Mutating a nanobody against a bacterial helix-turn-helix domain-containing protein

The target is a bacterial helix-turn-helix domain-containing protein, or possibly one domain of it: MILEEIMSGESLYLEFKRDIPDKSEKYMKTVVAFANGSGGRIVFGIEDRTHEVIGIEQESVFRVMDGITTAICDSCTPMITPIVSMASITDKIVIIVTIQVGGQRPYYITAKGKENGTYIRVSGTTRPADPFVL

The starting nanobody, numbered sequentially rather than by an antibody scheme: QVQLQESGGGLVQAGGSLRLSCAASGSISSFFQVGWYRQAPGKLRELVAAILTEDKTLYADSVKGRFTISRDNAKNTVYLQMNSLKAEDTAVYYCNATDTLTIQPDHYWGQGTQVTVSS

Modelled complex:
Amino acid sequence: MILEEIMSGESLYLEFKRDIPDKSEKYMKTVVAFANGSGGRIVFGIEDRTHEVIGIEQESVFRVMDGITTAICDSCTPMITPIVSMASITDKIVIIVTIQVGGQRPYYITAKGKENGTYIRVSGTTRPADPFVL
Amino acid sequence: QVQLQESGGGLVQAGGSLRLSCAASGSISSFFQVGWYRQAPGKLRELVAAILTEDKTLYADSVKGRFTISRDNAKNTVYLQMNSLKAEDTAVYYCNATDTLTIQPDHYWGQGTQVTVSS
Repeated sequence: MILEEIMSGESLYLEFKRDIPDKSEKYMKTVVAFANGSGGRIVFGIEDRTHEVIGIEQESVFRVMDGITTAICDSCTPMITPIVSMASITDKIVIIVTIQVGGQRPYYITAKGKENGTYIRVSGTTRPADPFVL
Repeated sequence: QVQLQESGGGLVQAGGSLRLSCAASGSISSFFQVGWYRQAPGKLRELVAAILTEDKTLYADSVKGRFTISRDNAKNTVYLQMNSLKAEDTAVYYCNATDTLTIQPDHYWGQGTQVTVSS
């Protein structure tokens, strides 16, 4: 069940965000890390400490989904095309961003360059990585 | 495996109406959701309407008040009623079914149905 998976917490393949950060870089590190690793999902609308389902405002959902898609497509080298979907949980809407494993590693945040923009997923955390050892 | 078949597209004058159907075959969980997407030539596929679990519905601003999404669970069919059609609604319309029982949703796409709105 999707709610039970949320209550199990963040992992190598799963990251929570309470809301959409003003700066897309805050979630872009994890996008790149999933592409460099084994893939994964970012779920927006979940409180990361308590796992409470907060949700995204219903009138904003389509705009937010489009914004996330555009931000990811434009911000990563090589290009990452996410799968962006939504789900209703406890009468609240969350946005699920699925990143498939990348075939052209290393992936990095374009604006930071390869050396400073490469990240990997370690258990439930996103960490800087050396692109030359991926 | 789930298969989706869209139907109901065609040519219609501006201001007219069409009703699209998305029929599912195979086994779909009771917690699936369906979205209607459209794609015009040279543009990205955009989500225009969705019906979620518990029949919660969402619409893009460009279609609110004109399009209505509904579901008939007995027939495993989702409908998109499109009224007051405009030239900018011209596109191939696709349905997508998403099984959201887990955090790893399965996605299923139909083949698409063409909607052409003439002036």

All structures and binding outcomes here are predictions, and none has been tested by experiment.

1. T100H/H107Q outperforms the starting design in silico and becomes the incumbent. Both mutations lie in CDR3. Thr100 only grazes the target, whereas the larger His100 rests against target Ala87. Gln107, like the histidine it replaces, skims the target strand around Ile83 and Ser85. Elsewhere, binder Ala50 now meets target Phe62. The added packing may explain the gain, though neither mutation is tested alone.

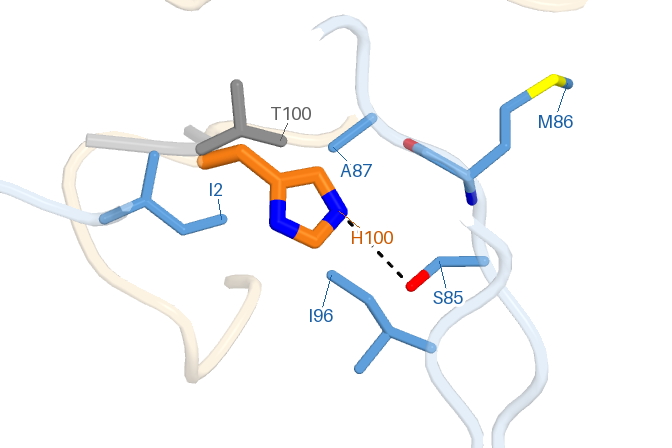
T100H near target Ser85, Met86 and Ala87, with the old side chain in gray, the new one in orange and target residues in blue. Each close-up shows one of several predicted models, with close polar atoms joined by dashes; the text follows the consensus of the predictions, so the two can differ.

2. L52Y/L58A/T98E scores far below the incumbent and is dropped. In CDR2, Leu52 normally lies against target Met86, Ser88 and Ile93, and Leu58 against target Gln58, Val61, Phe62 and Ile93. Thr98 in CDR3 has no stable contact. The variant cannot be placed reliably, but enlarging one leucine and truncating the other plausibly spoils the fit to this largely hydrophobic patch.

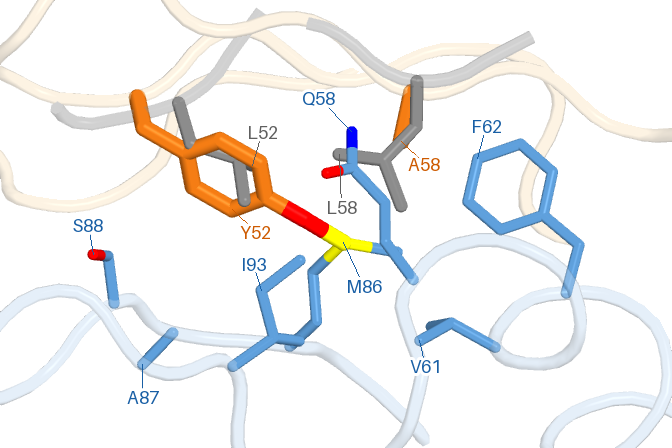
L52Y and L58A among target Val61, Phe62, Met86 and Ile93.

3. L52Y/L58R is expected to be a much weaker binder than the incumbent. Again there is no trustworthy pose. Arginine offers length that alanine lacks at binder position 58, but brings a charge to a spot facing target Val61, Phe62 and Ile93. Since this round and the previous one share L52Y, the tyrosine could also account for both losses.

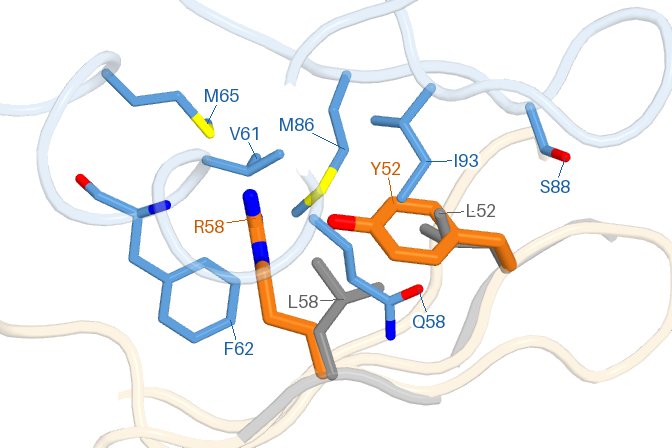
L52Y and L58R, laid onto the earlier design's pose, near target Phe62, Met86 and Ile93.

4. A50G/Q104S is predicted to be deleterious, so the incumbent stays. Glycine removes the CDR2 methyl group that touches target Phe62, while the short serine in CDR3 hardly reaches target Arg41, which Gln104 leans on. The backbone of binder Ile103 gains a hydrogen bond to that arginine, apparently too little to offset the lost packing.

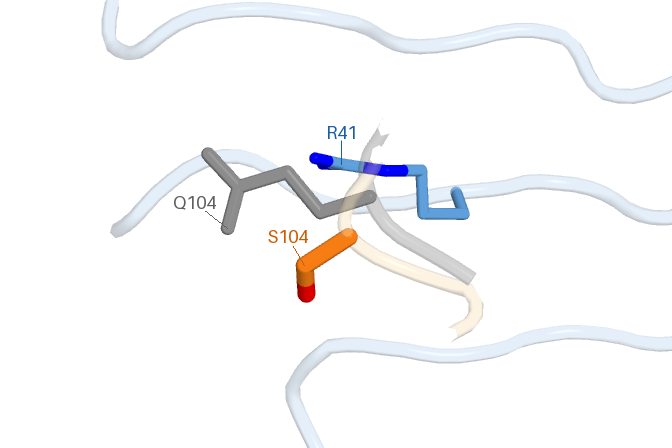
Q104S beside target Arg41.

5. F31Y/Q33H, both in CDR1, underperforms the incumbent in silico. Gln33 hydrogen-bonds to the backbone of target Met86, and His33 exchanges that bond for contact with target Ala87. Tyr31 loses the faint touch that Phe31 has with target Met1, and CDR2 gives up some packing on target Ser88 and Ile93. The missing hydrogen bond is a plausible contributor.

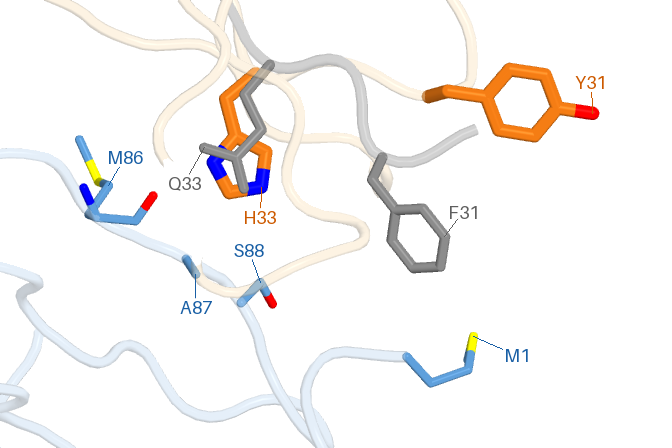
F31Y and Q33H with target Met1, Met86, Ala87 and Ser88.

6. A50W/Q104D scores far below the incumbent. No dependable complex emerges, so any explanation rests on the old contacts. Tryptophan is probably too large for the space between binder position 50 and target Phe62. Aspartate at binder position 104 might seem a good partner for target Arg41, but any such benefit fails to rescue the pair.

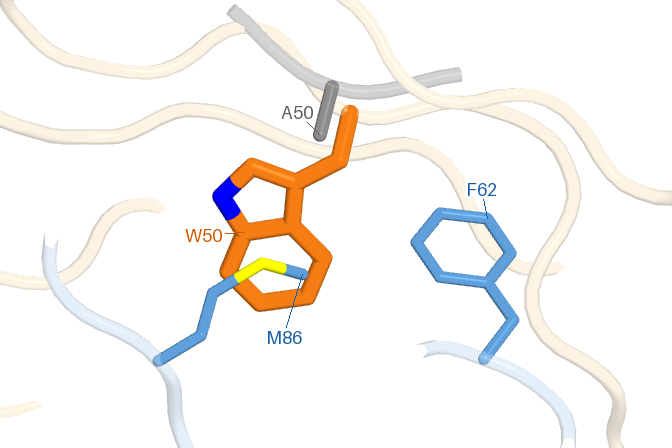
A50W next to target Phe62 and Met86.

7. A50Q/T53N is predicted to be strongly deleterious and is discarded. In CDR2, Gln50 lies against target Met86 instead of Phe62, while Asn53 brushes target Ser88 much as threonine does. The backbone hydrogen bond from binder Thr57 to target Gln58 disappears, suggesting that the longer side chain at position 50 disturbs how the loop sits.

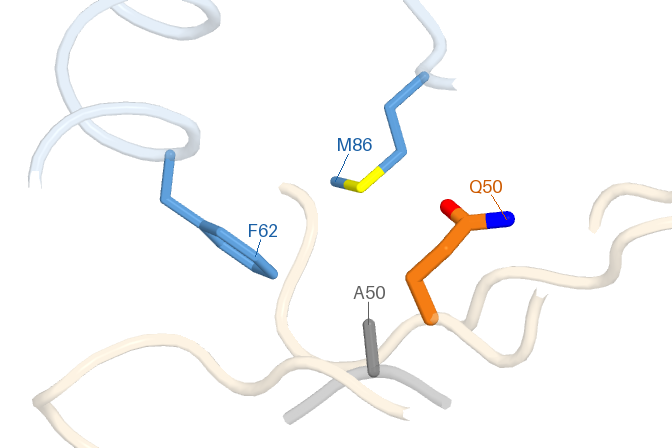
A50Q with target Phe62 and Met86.

8. L52H/L58A/H100Y underperforms the incumbent in silico by a wide margin. It replaces both CDR2 leucines and the CDR3 histidine that touches target Ala87, leaving the pose too uncertain to read. Lost hydrophobic packing would fit rounds 2 and 3, although the effect of Tyr100 cannot be separated out.

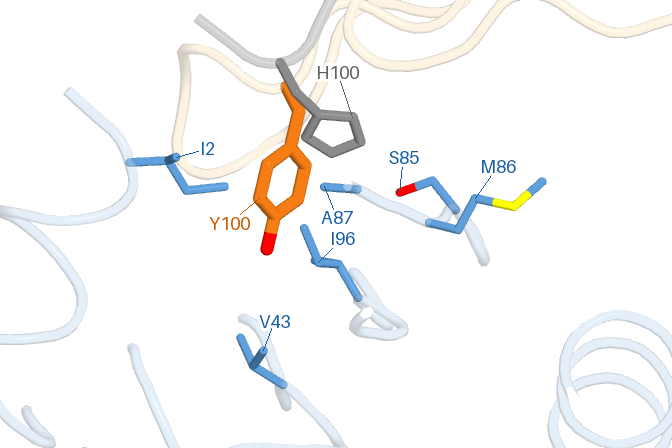
H100Y, laid onto the earlier design's pose, near target Ser85, Ala87 and Ile96.

9. T57D is expected to be a weaker binder than the incumbent. Thr57 in CDR2 hydrogen-bonds through its backbone to target Gln58, which Asp57 scarcely contacts. Binder Ala50 also leaves target Phe62, and framework Glu46 comes close to the similarly charged target Asp66. This single mutation shows that a modelled backbone contact can depend on the side chain, perhaps through the loop's positioning.

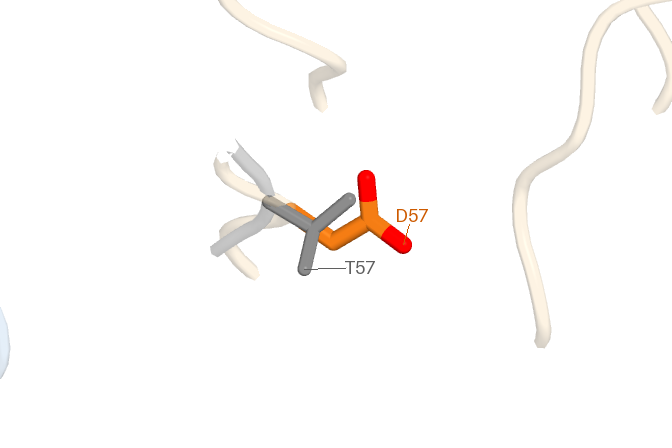
T57D, with no target residue close enough to be drawn.

10. A50P/L52R/L101F scores far below the incumbent. The variant has no reliable placement. In CDR2, proline may distort the backbone beside target Phe62, and arginine puts a charge where leucine meets target Met86 and Ile93. Leu101 in CDR3 only skims target Met1 and Ile2, and the effect of enlarging it is unclear.

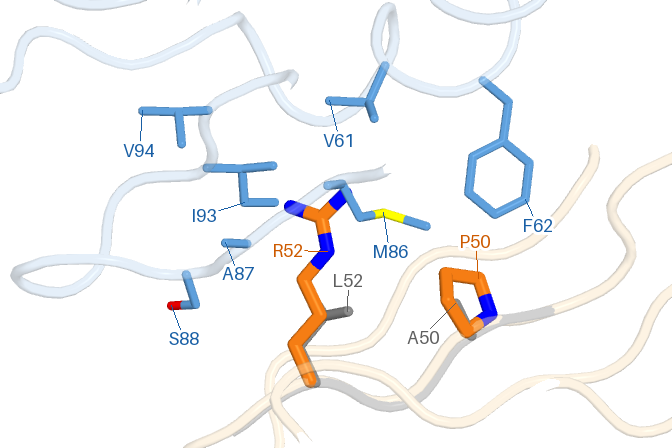
A50P and L52R, laid onto the earlier design's pose, near target Phe62, Met86 and Ile93.

11. K56T/T102A is predicted to be beneficial and gives a new incumbent. Lys56 in CDR2 forms a salt bridge with target Asp91 and lies along Ile93, whereas Thr56 makes only glancing contacts. CDR3 position 102 shifts its light touch from target Ile2 and Glu5 to Arg41. The binder moves, bringing its Phe32 onto target Ile2 and its Gln33 against target Ser85 and Met86, while its Leu52 and Ile103 lose some contacts. Closer CDR1 packing may outweigh the salt bridge, as such bridges often contribute little when exposed to water.

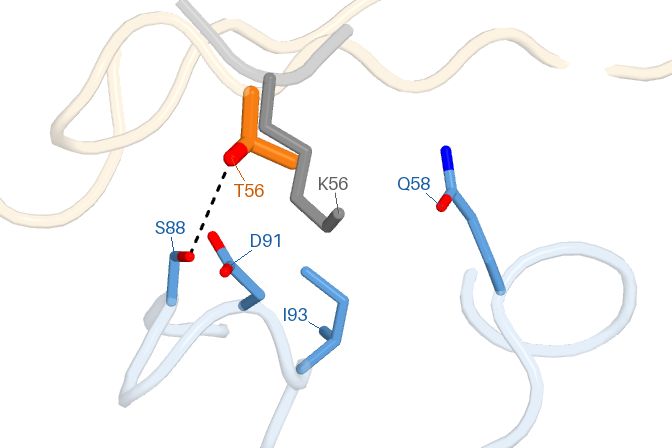
K56T near target Gln58, Ser88, Asp91 and Ile93.

12. Q33S/Q104G scores below the new incumbent and is not kept. Ser33 retains the hydrogen bond to the backbone of target Met86, but trades glutamine's packing against Ser85 and Met86 for Ala87. Binder position 104 has no lasting contact before or after. The pose shifts, adding framework contacts but breaking hydrogen bonds from binder Thr53 and Thr57. Together with round 5, this suggests that glutamine's shape matters as well as its hydrogen bond, though glycine may also loosen CDR3.

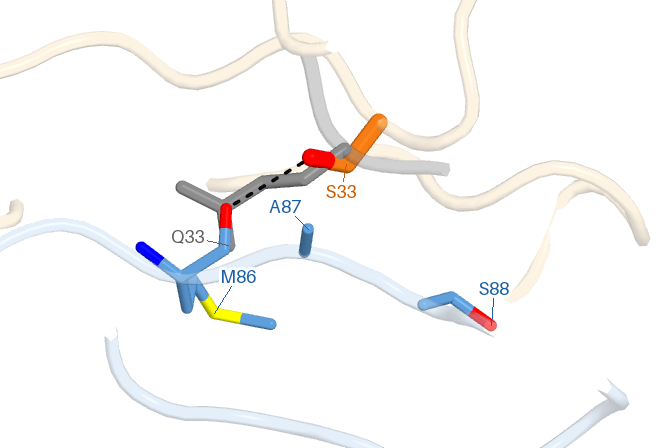
Q33S near target Met86, Ala87 and Ser88, with the old binder laid onto the new pose.

13. I103S outperforms the incumbent in silico and is carried forward. Ile103 in CDR3 sits against target Tyr13, while the small, polar serine just grazes target Glu5. The binder settles differently: framework Tyr37 hydrogen-bonds to the backbone of target Val84, and framework Leu44 and Leu47 reach target Cys73 and Met65. Some CDR2 contacts go, including the Thr57 hydrogen bond. The benefit belongs to this mutation but seems indirect, perhaps because removing bulk permits the new pose.

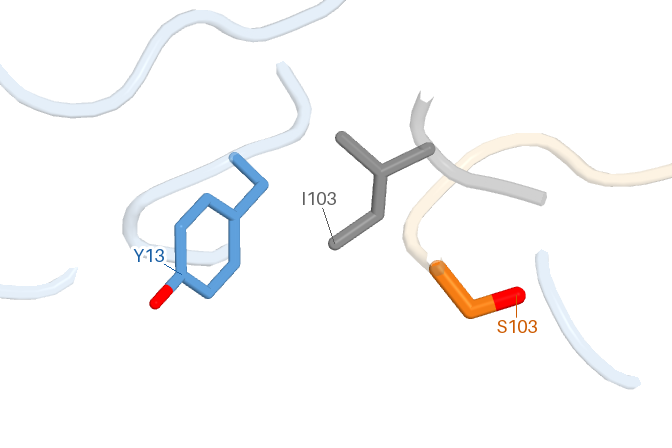
I103S beside target Tyr13.

14. F32D/E54D/P105V scores above the incumbent and replaces it. In CDR3, Val105 nestles against target Ile83 and Thr98, where proline has no consistent contact. In CDR2, Asp54 adds a hydrogen bond to target Ser88 but remains near the negative Asp91. In CDR1, Asp32 keeps phenylalanine's contact with target Ala87 and loses Ile2 and Ile96. Another shift restores CDR2 contacts with target Gln58, Val61 and Ile93, at the cost of those just gained by binder Tyr37 and Leu44. No one mutation can take the credit.

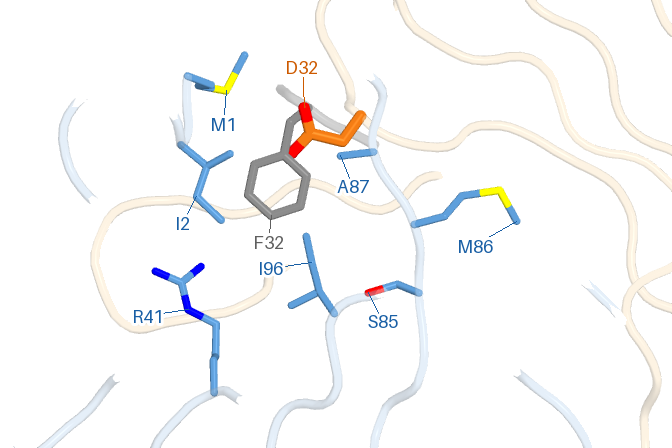
F32D near target Ile2, Ala87 and Ile96.

15. T53D/Q104V/Q107E is expected to be a much weaker binder, and the incumbent stands. Binder positions 53 and 104 still brush target Ser88 and Arg41, and position 107 still rests on target Ile83, so the contacts do not explain the drop. One possibility is the cost of bringing additional negative charges to the interface.

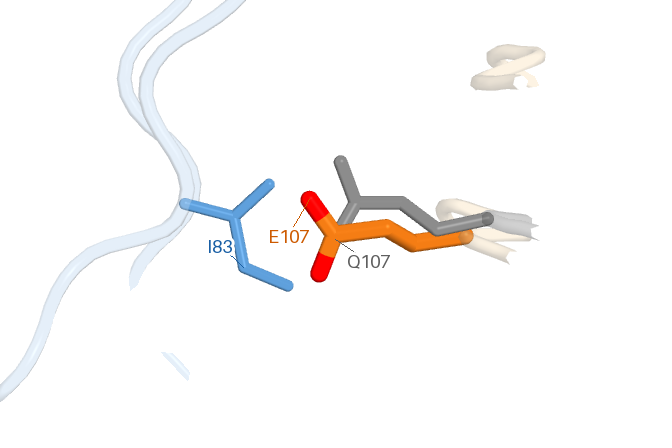
Q107E beside target Ile83.

The best design comes from round 14, carries F32D/E54D/K56T/T100H/T102A/I103S/P105V/H107Q, and scores far above the start with a confidently predicted interface: QVQLQESGGGLVQAGGSLRLSCAASGSISSFDQVGWYRQAPGKLRELVAAILTDDTTLYADSVKGRFTISRDNAKNTVYLQMNSLKAEDTAVYYCNATDHLASQVDQYWGQGTQVTVSS

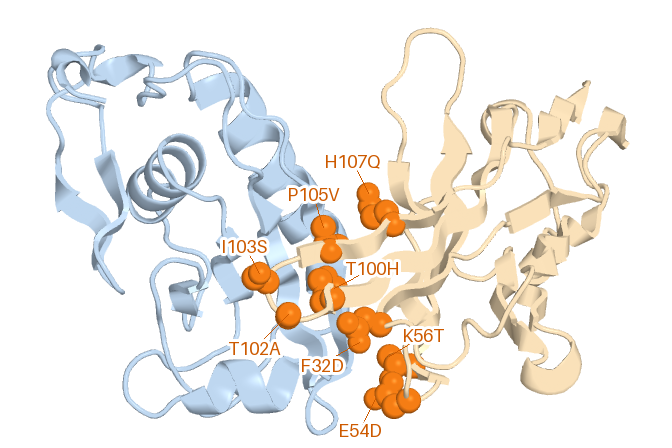
The whole final complex, with the target in pale blue, the binder in pale orange and side chains that differ from the start as orange spheres.

The predictions favor a binder that covers the target's hydrophobic patch of Val61, Phe62, Met65, Met86 and Ile93 with aliphatic side chains: leucines at binder positions 47, 52 and 58, and alanine at 60. Alanine also appears to suit binder position 50, and threonine is preferred to aspartate at 57, where the backbone bonds to target Gln58.

Along the target's strands, the favored design mixes hydrogen bonds with compact packing. Binder Gln33 bonds to the backbone of target Met86, His100 to target Ser85, Asp54 to target Ser88, and the Ala102 backbone to target Arg41. Binder Val105 and Gln107 cover target Ile83. Serine is preferred to isoleucine at binder position 103, and a salt bridge to target Asp91 is dispensable.

The predictions argue against aromatic, charged or truncated replacements for the CDR2 leucines, against changing binder Ala50 or Gln33, and against the T53D/Q104V/Q107E combination. These warnings all come from mutations made together, so they mark risky positions without establishing the cost of each substitution.